Mutating a nanobody against a Proteus mirabilis SPOR domain

The target, from a SPOR domain-containing protein of Proteus mirabilis: PQPVSSSIAIAQGYYVQVGALSNQTNAQTWLTELTNALNTQGVINTTDGLHKVQLGPYSSKAQAETIKSALKQSKNIDGFIVSQ

The starting binder, a 126-residue nanobody: QVQLVESGGGLVQAGGSLRLSCAVSGRTDSRFTFGWFRQAPGKEREFVAGINWRGDRTYVADSAKGRFTISRDNAKNSVYLQMDSLKPEDTALYYCAAGLFYNGSSYFRPEFFDYWGQGTQVTVSS

Structure prediction before any mutation:
């Protein structure tokens, strides 16, 4: 087994994923643009060299659906909801 | 890894048509958004058309609206750009690109596409 320790884990909750980029700087820049525009929080969730751009966590699916709708209306983004 | 190879470019008279093809190989299990971009000498690469991973939503730049159609064929792992009513200003090197995102405004941003072909030249004479 490969023990991997992190002082910061991805928080449980609902997230709205808008994409996954191979370039970490581009992913972070995009995340910052979206969190600023929607006045919300988000994370970069990296798996297999892909940096998933996710808004959240949100405590309910309804809250995540509100953010998903705002993304579509204001940014023409068709994100999808994931839970961690 | 993922490879994209464009074909179908060439010389055509104004008003004519061409169909560009993009053969996709490598990983086929990913939810790729595909786009076509073009670049004329001395100009920045610009977005032409995009298609989501399901193939049920397409986006076309204003300069090509009504004339170009993007499509995909999952059985052949291919993406197409049907170009009709071609104009001399359509002359450019055309690139196929792939990315993992679902953002219409990002279709204009080449940095969101992680995989690119080498391009196929389209030349439209008057």
């Amino acid at each position: 087994p490969q023990p991997v320790s992190s002082s910061i884990a991805i928080a449980q909750g609902y997230y709205v994923q808008v994409g996954a980029l191979s370039n970490q700087t581009n992913a972070q820049t995009w995340l910052t643009e979206l969190t600023n525009a929607l006045n919300t929080q988000g994370v970069i969730n990296t798996t297999d060299g892909l940096h998933k751009v996710q808004l959240g966590p949100y405590s309910s699916k309804a809250q995540a659906e509100t953010i998903k709708s705002a993304l579509k209306q204001s940014k023409n983004i068709d994100g999808f909801i994931v839970s961690q | 890894q993922v490879q994209l190879v464009e074909s179908g470019g060439g010389l055509v008279q104004a008003g004519g048509s061409l169909r560009l093809s993009c053969a996709v190989s490598g990983r086929t299990d990913s939810r790729f958004t595909f786009g076509w971009f073009r670049q004329a000498p001395g100009k920045e690469r610009e977005f032409v058309a995009g298609i989501n991973w399901r193939g049920d939503r397409t986006y076309v730049a204003d300069s090509a609206k009504g004339r170009f159609t993007i499509s995909r064929d999952n059985a052949k792992n291919s993406v197409y750009l049907q170009m009709d009513s071609l104009k001399p200003e359509d002359t450019a090197l055309y690139y196929c690109a792939a990315g993992l995102f679902y953002n219409g405004s990002s279709y204009f941003r080449p940095e969101f596409f992680d995989y690119w072909g080498q391009g196929t030249q389209v030349t439209v004479s008057s």

Numbering runs sequentially along each chain, without an antibody scheme. The target site comprises a strand from Q17 to L21 with L50 nearby, a helix bearing W30, E33 and L34, and a lysine-rich helix leading into the N76 to G79 loop. All structures and outcomes here are computed predictions, untested at the bench.

The first variant is N103R+F112N, both in CDR3. The starting binder cannot be placed reliably on the target, so the old contacts are unknown. This form is predicted to grip the target less tightly. Its placement is also uncertain, leaving no structural explanation.

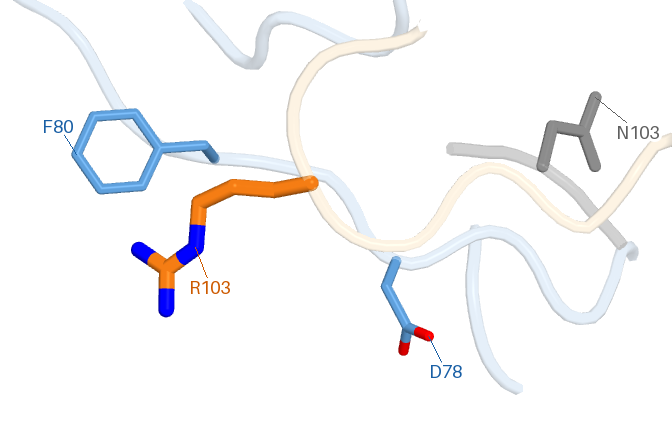
N103R near target D78 and F80, with the old binder overlaid on the new pose, the old side chain gray, the new one orange and target residues blue. In every panel, a dashed line is a polar contact in that particular model; a bond that most other predictions lack is treated as absent in the text.

D114W replaces a CDR3 acid, its partners likewise unknown, with a large aromatic. For predicted binding, it is harmful. There is still no dependable pose to interpret, and the starting design stays.

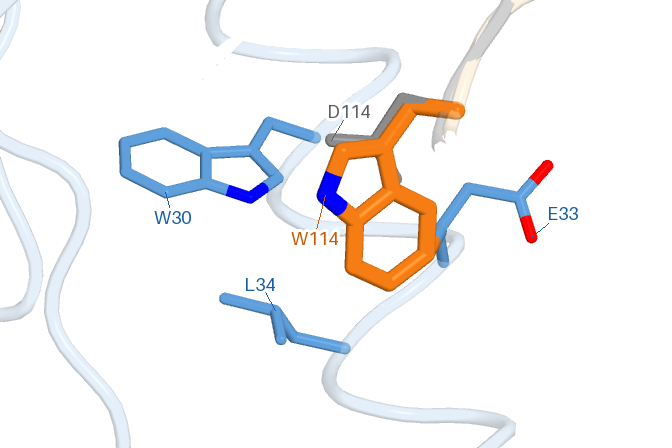
D114W near target W30, E33 and L34, with the old binder overlaid on the new pose.

N103G removes a side chain from the same unplaced loop. The computed verdict is a large improvement, making this the current lead. The binder now has a defined pose, although G103 only grazes target N76 and I77. Glycine probably helps by allowing a turn or close approach that side chains hinder.

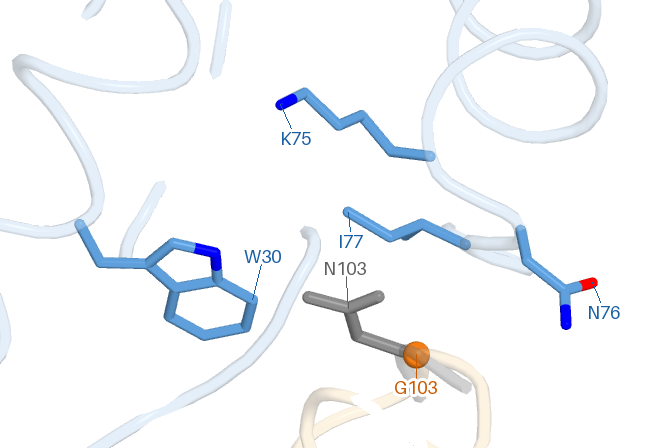
N103G beside target W30, K75, N76 and I77.

Y107F takes the hydroxyl off a CDR3 ring lying against target W30 and I77. This form is expected to hold the target far less tightly. F107 keeps W30 but loses I77, suggesting a shifted ring, though that seems little for so large a drop.

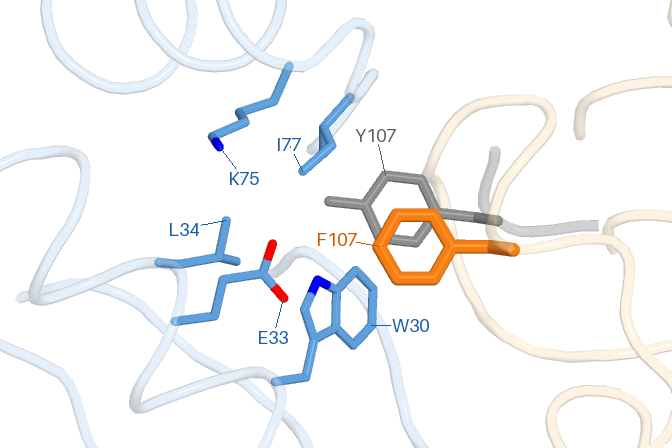
Y107F among target W30, E33, L34 and I77.

L100F+Y107F repeats that mutation and enlarges CDR3 L100, which rests on target A20 and shares a backbone hydrogen bond with it. For modelled binding, the pair is very harmful. Yet F100 keeps both interactions and adds target L50, while F107 retains target W30 and I77. These contacts do not explain the loss.

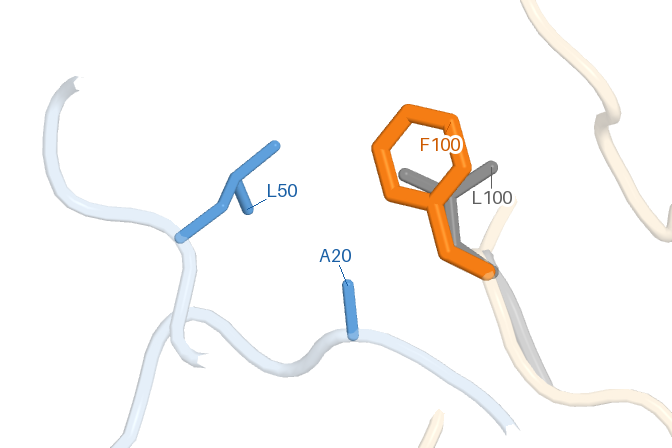
L100F beside target A20 and L50.

G103L+Y107F again alters the ring on target W30 and I77, and replaces the glycine skimming N76 and I77. The predicted verdict is severe impairment. The pose becomes uncertain, consistent with a need for glycine at binder position 103, although Y107F is already costly alone.

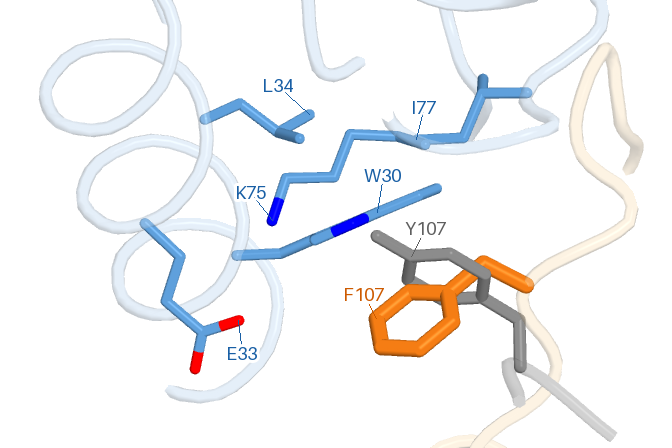
Y107F in the double mutant, near target W30, E33, L34 and I77.

R57S+F101N changes a CDR2 arginine that hydrogen-bonds to target N76 but sits near positive K72, and a CDR3 phenylalanine on target W30. This form is predicted to bind more tightly and becomes the current lead, with N103G retained. S57 brushes K72, and N101 still meets W30. Binder Y102 gains contact with target D78, binder Y107 with target L34, and binder R109 forms a salt bridge to target E33. Reduced charge repulsion and a resettled CDR3 could both contribute.

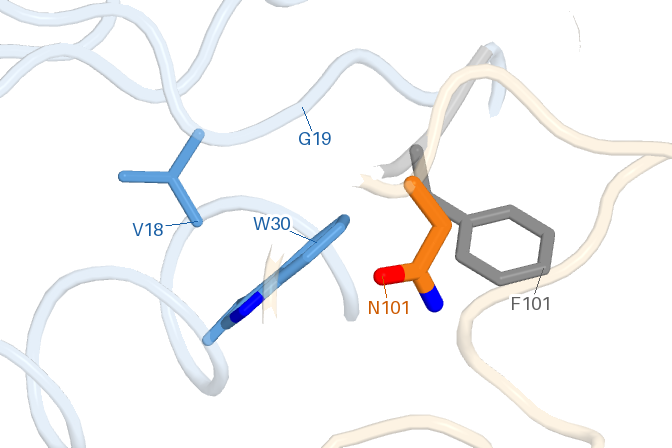
F101N beside target V18, G19 and W30.

N101V+G103S+G104M replaces the asparagine on target W30 and two glycines lightly touching target N76 and I77. For computed binding, this is very damaging. V101 stays on W30 and M104 gains a backbone hydrogen bond to N76, but S103 lacks glycine's light contacts with target V18 and W30, and binder D114 leaves target L21 and S22. Added bulk may distort the loop.

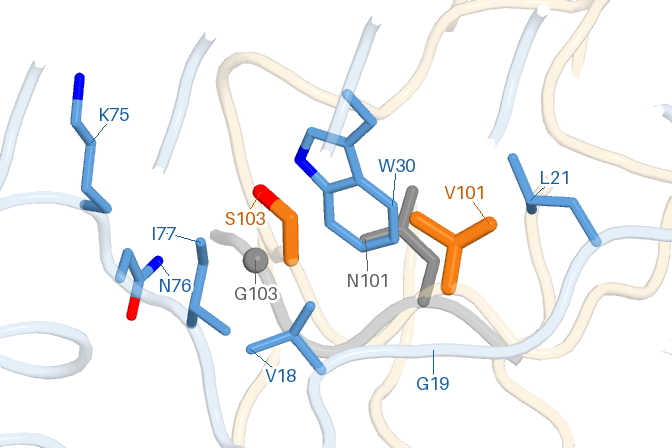
N101V and G103S near target V18, W30, N76 and I77.

S57E+Y107L alters the serine near target K72 and the tyrosine on target W30 and L34. The model's verdict is a large impairment. E57 forms a salt bridge with K72, but L107 loses L34, the binder's R109 salt bridge disappears, and binder D56 approaches the like charge of target D78. One new ion pair apparently cannot offset a poorer fit elsewhere.

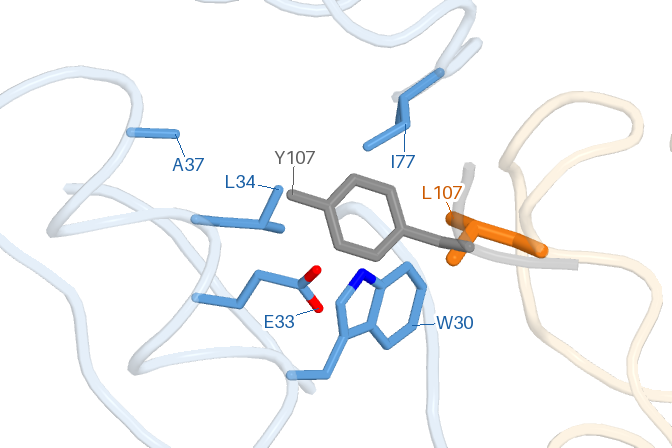
Y107L among target W30, E33, L34 and I77.

F112I replaces another CDR3 ring resting on target W30. This form is predicted to grip far more weakly. I112 contacts target L21 instead, and new hydrogen bonds to the backbone of target N76 and D78 do not compensate. As a single mutation, it suggests that the aromatic contact with W30 matters.

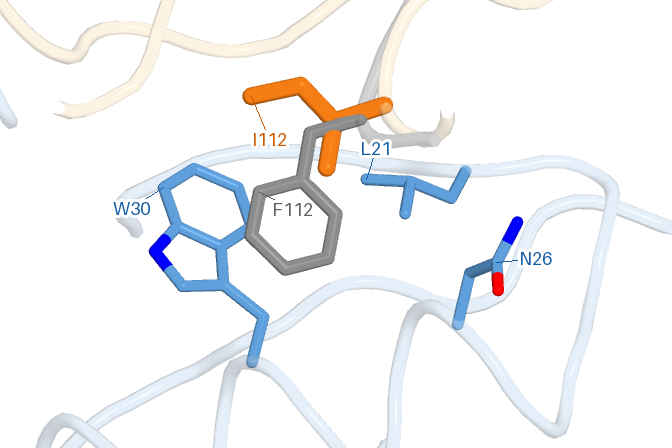
F112I near target L21, N26 and W30.

S57R+Y107F restores arginine in place of the serine by target K72 and trims the tyrosine on target W30 and L34. For predicted binding, the pair is about neutral, and the current lead stands. R57 regains its hydrogen bond to target N76, while F107 covers target W30, E33 and L34. This variant differs from the earlier lone Y107F variant only by F101N, so N101 appears to help when F107 is present, perhaps by letting the ring settle on the helix.

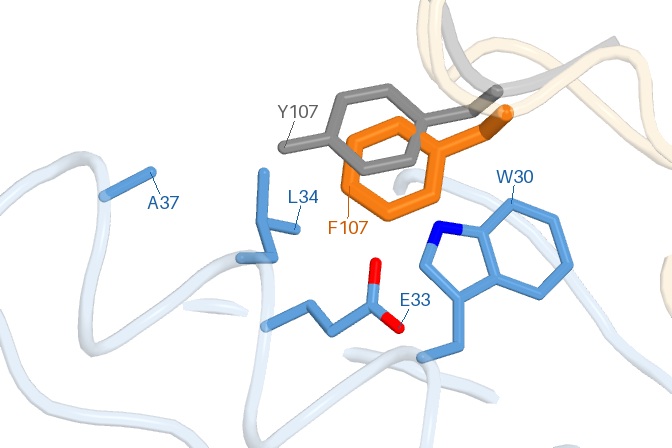
Y107F beside target W30, E33, L34 and A37.

L100Y+Y107F+F113Y changes the leucine on target A20, the tyrosine on target W30 and L34, and a phenylalanine just reaching target L21. The computed verdict is much weaker binding. Y100 adds target L50, but neither F107 nor Y113 holds a consistent contact, and binder N101 comes off W30. The new hydroxyls may displace the loop, though no single mutation can be blamed.

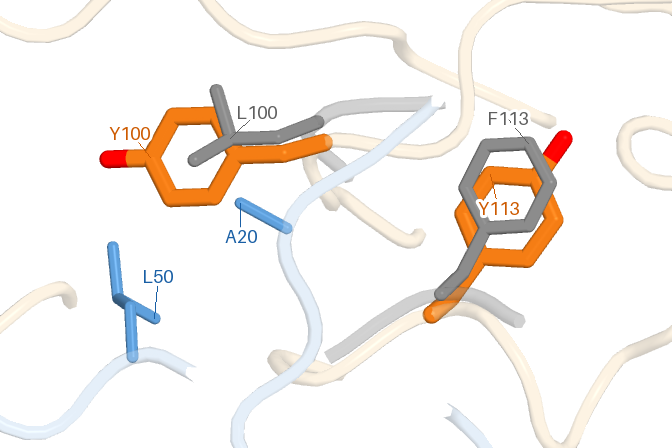
L100Y and F113Y, shown with target A20 and L50.

L100F+G104S+Y107F changes the same leucine and tyrosine, plus the glycine grazing target N76 and I77. This form is expected to hold the target more tightly and becomes the current lead. F100 spans target A20 and L50, S104 lightly meets target K75, N76 and I77, and F107 covers target W30, E33 and L34. Since L100F+Y107F fared badly before, its value seems to depend on S57, N101 or S104.

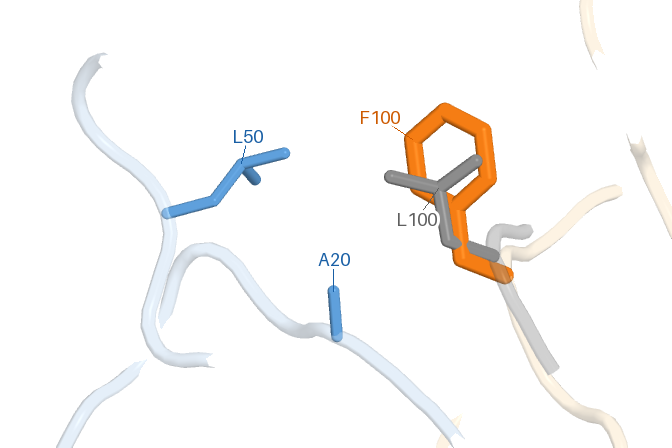
L100F in the triple mutant, beside target A20 and L50.

F100T+N101M replaces the ring on target A20 and L50 and the asparagine on target W30. For modelled binding, the pair is very harmful. No reliable pose remains. Threonine may be too short to cover that patch, but methionine could also contribute.

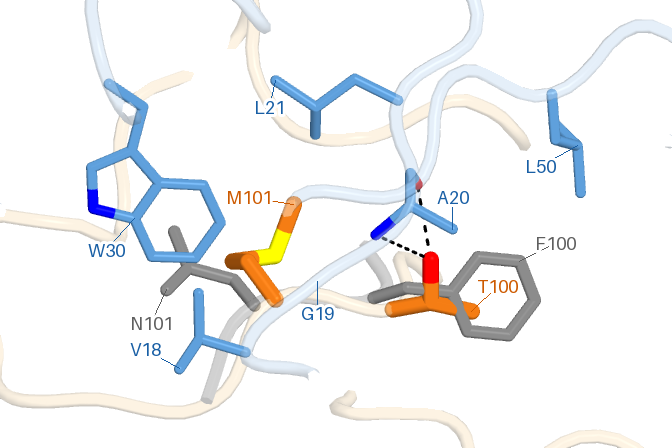
F100T and N101M near target A20, L21, W30 and L50.

F100A alone cuts the ring on target A20 and L50 back to a methyl group. The predicted verdict is severe impairment, again without a dependable pose. Alanine can still make backbone hydrogen bonds, so hydrophobic bulk is probably what holds this segment against the target strand.

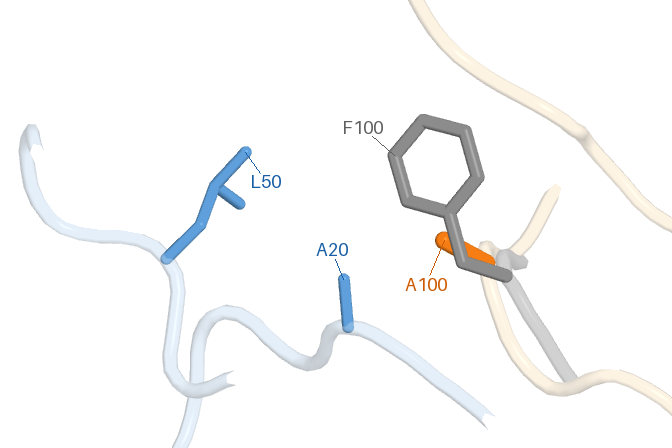
F100A beside target A20 and L50.

R54L+S57M changes two CDR2 residues: R54 forms a salt bridge with target D78 while lying near target K68, and S57 now hydrogen-bonds to target K72. This form is predicted to grip far less tightly. L54 rests against D78, and M57 against target K72 and N76. Covering charged groups with nonpolar side chains likely costs more than escaping K68 saves.

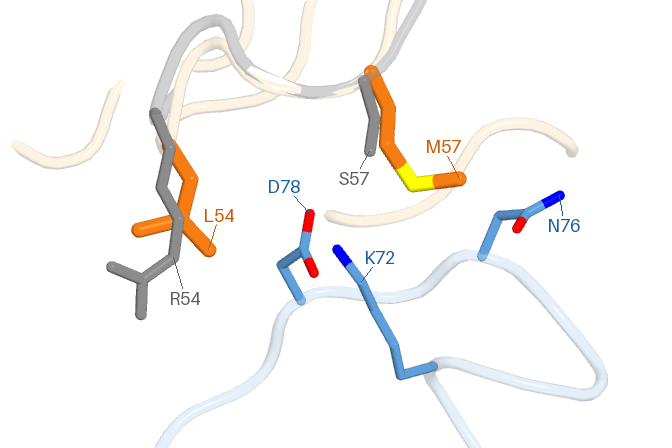
R54L and S57M near target K72, N76 and D78.

Y59S+Y102I+R109F replaces a CDR2 tyrosine on target N76, the arginine paired with target E33, and Y102, which lies across target V18, G19, D78 and F80 and makes backbone hydrogen bonds with V18 and D78. For computed binding, the combination is very damaging. The binder can no longer be placed reliably, plausibly because several anchors go at once.

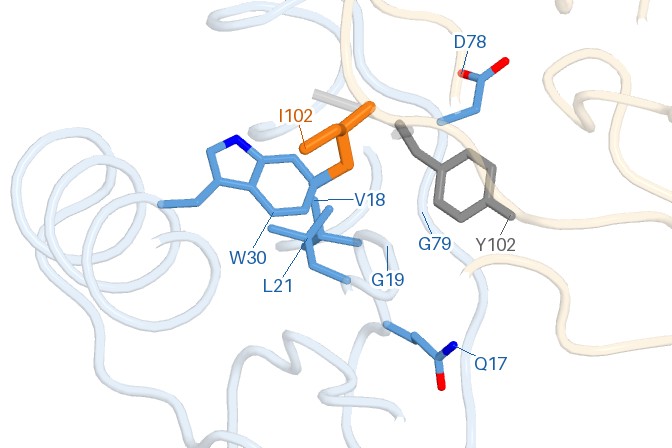
Y102I among target Q17, V18, G19, D78 and G79.

The best design overall is R57S+L100F+F101N+N103G+G104S+Y107F, with a confidently modelled interface and far better predicted binding than the start.

Its sequence: QVQLVESGGGLVQAGGSLRLSCAVSGRTDSRFTFGWFRQAPGKEREFVAGINWRGDSTYVADSAKGRFTISRDNAKNSVYLQMDSLKPEDTALYYCAAGFNYGSSSFFRPEFFDYWGQGTQVTVSS

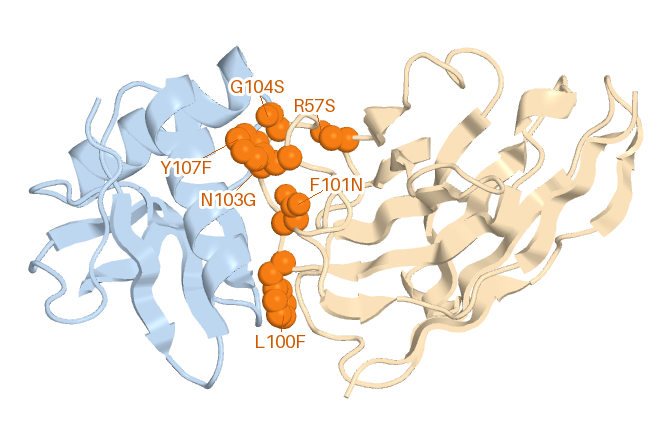
The final complex, with the target pale blue, the binder pale orange and side chains that differ from the start as orange spheres.

Against this target, the predictions favor a CDR3 that hydrogen-bonds through its backbone to target V18, A20 and D78. That goes with a bulky hydrophobe at binder position 100, tyrosine at 102 and glycine at 103, the clearest single gain. Around target W30 they favor a small polar residue at binder position 101 and aromatics at 107 and 112, with the choice of tyrosine or phenylalanine at 107 depending on its neighbors.

At the rim they favor polar partners: binder R54 for target D78, binder S57 for target K72, binder R109 for target E33 and binder D114 for target S22, though most were changed only in combination. They argue against a side chain at binder position 103, a small residue at 100, aliphatic replacements for the interface rings, and hydrophobic residues facing the target's charges.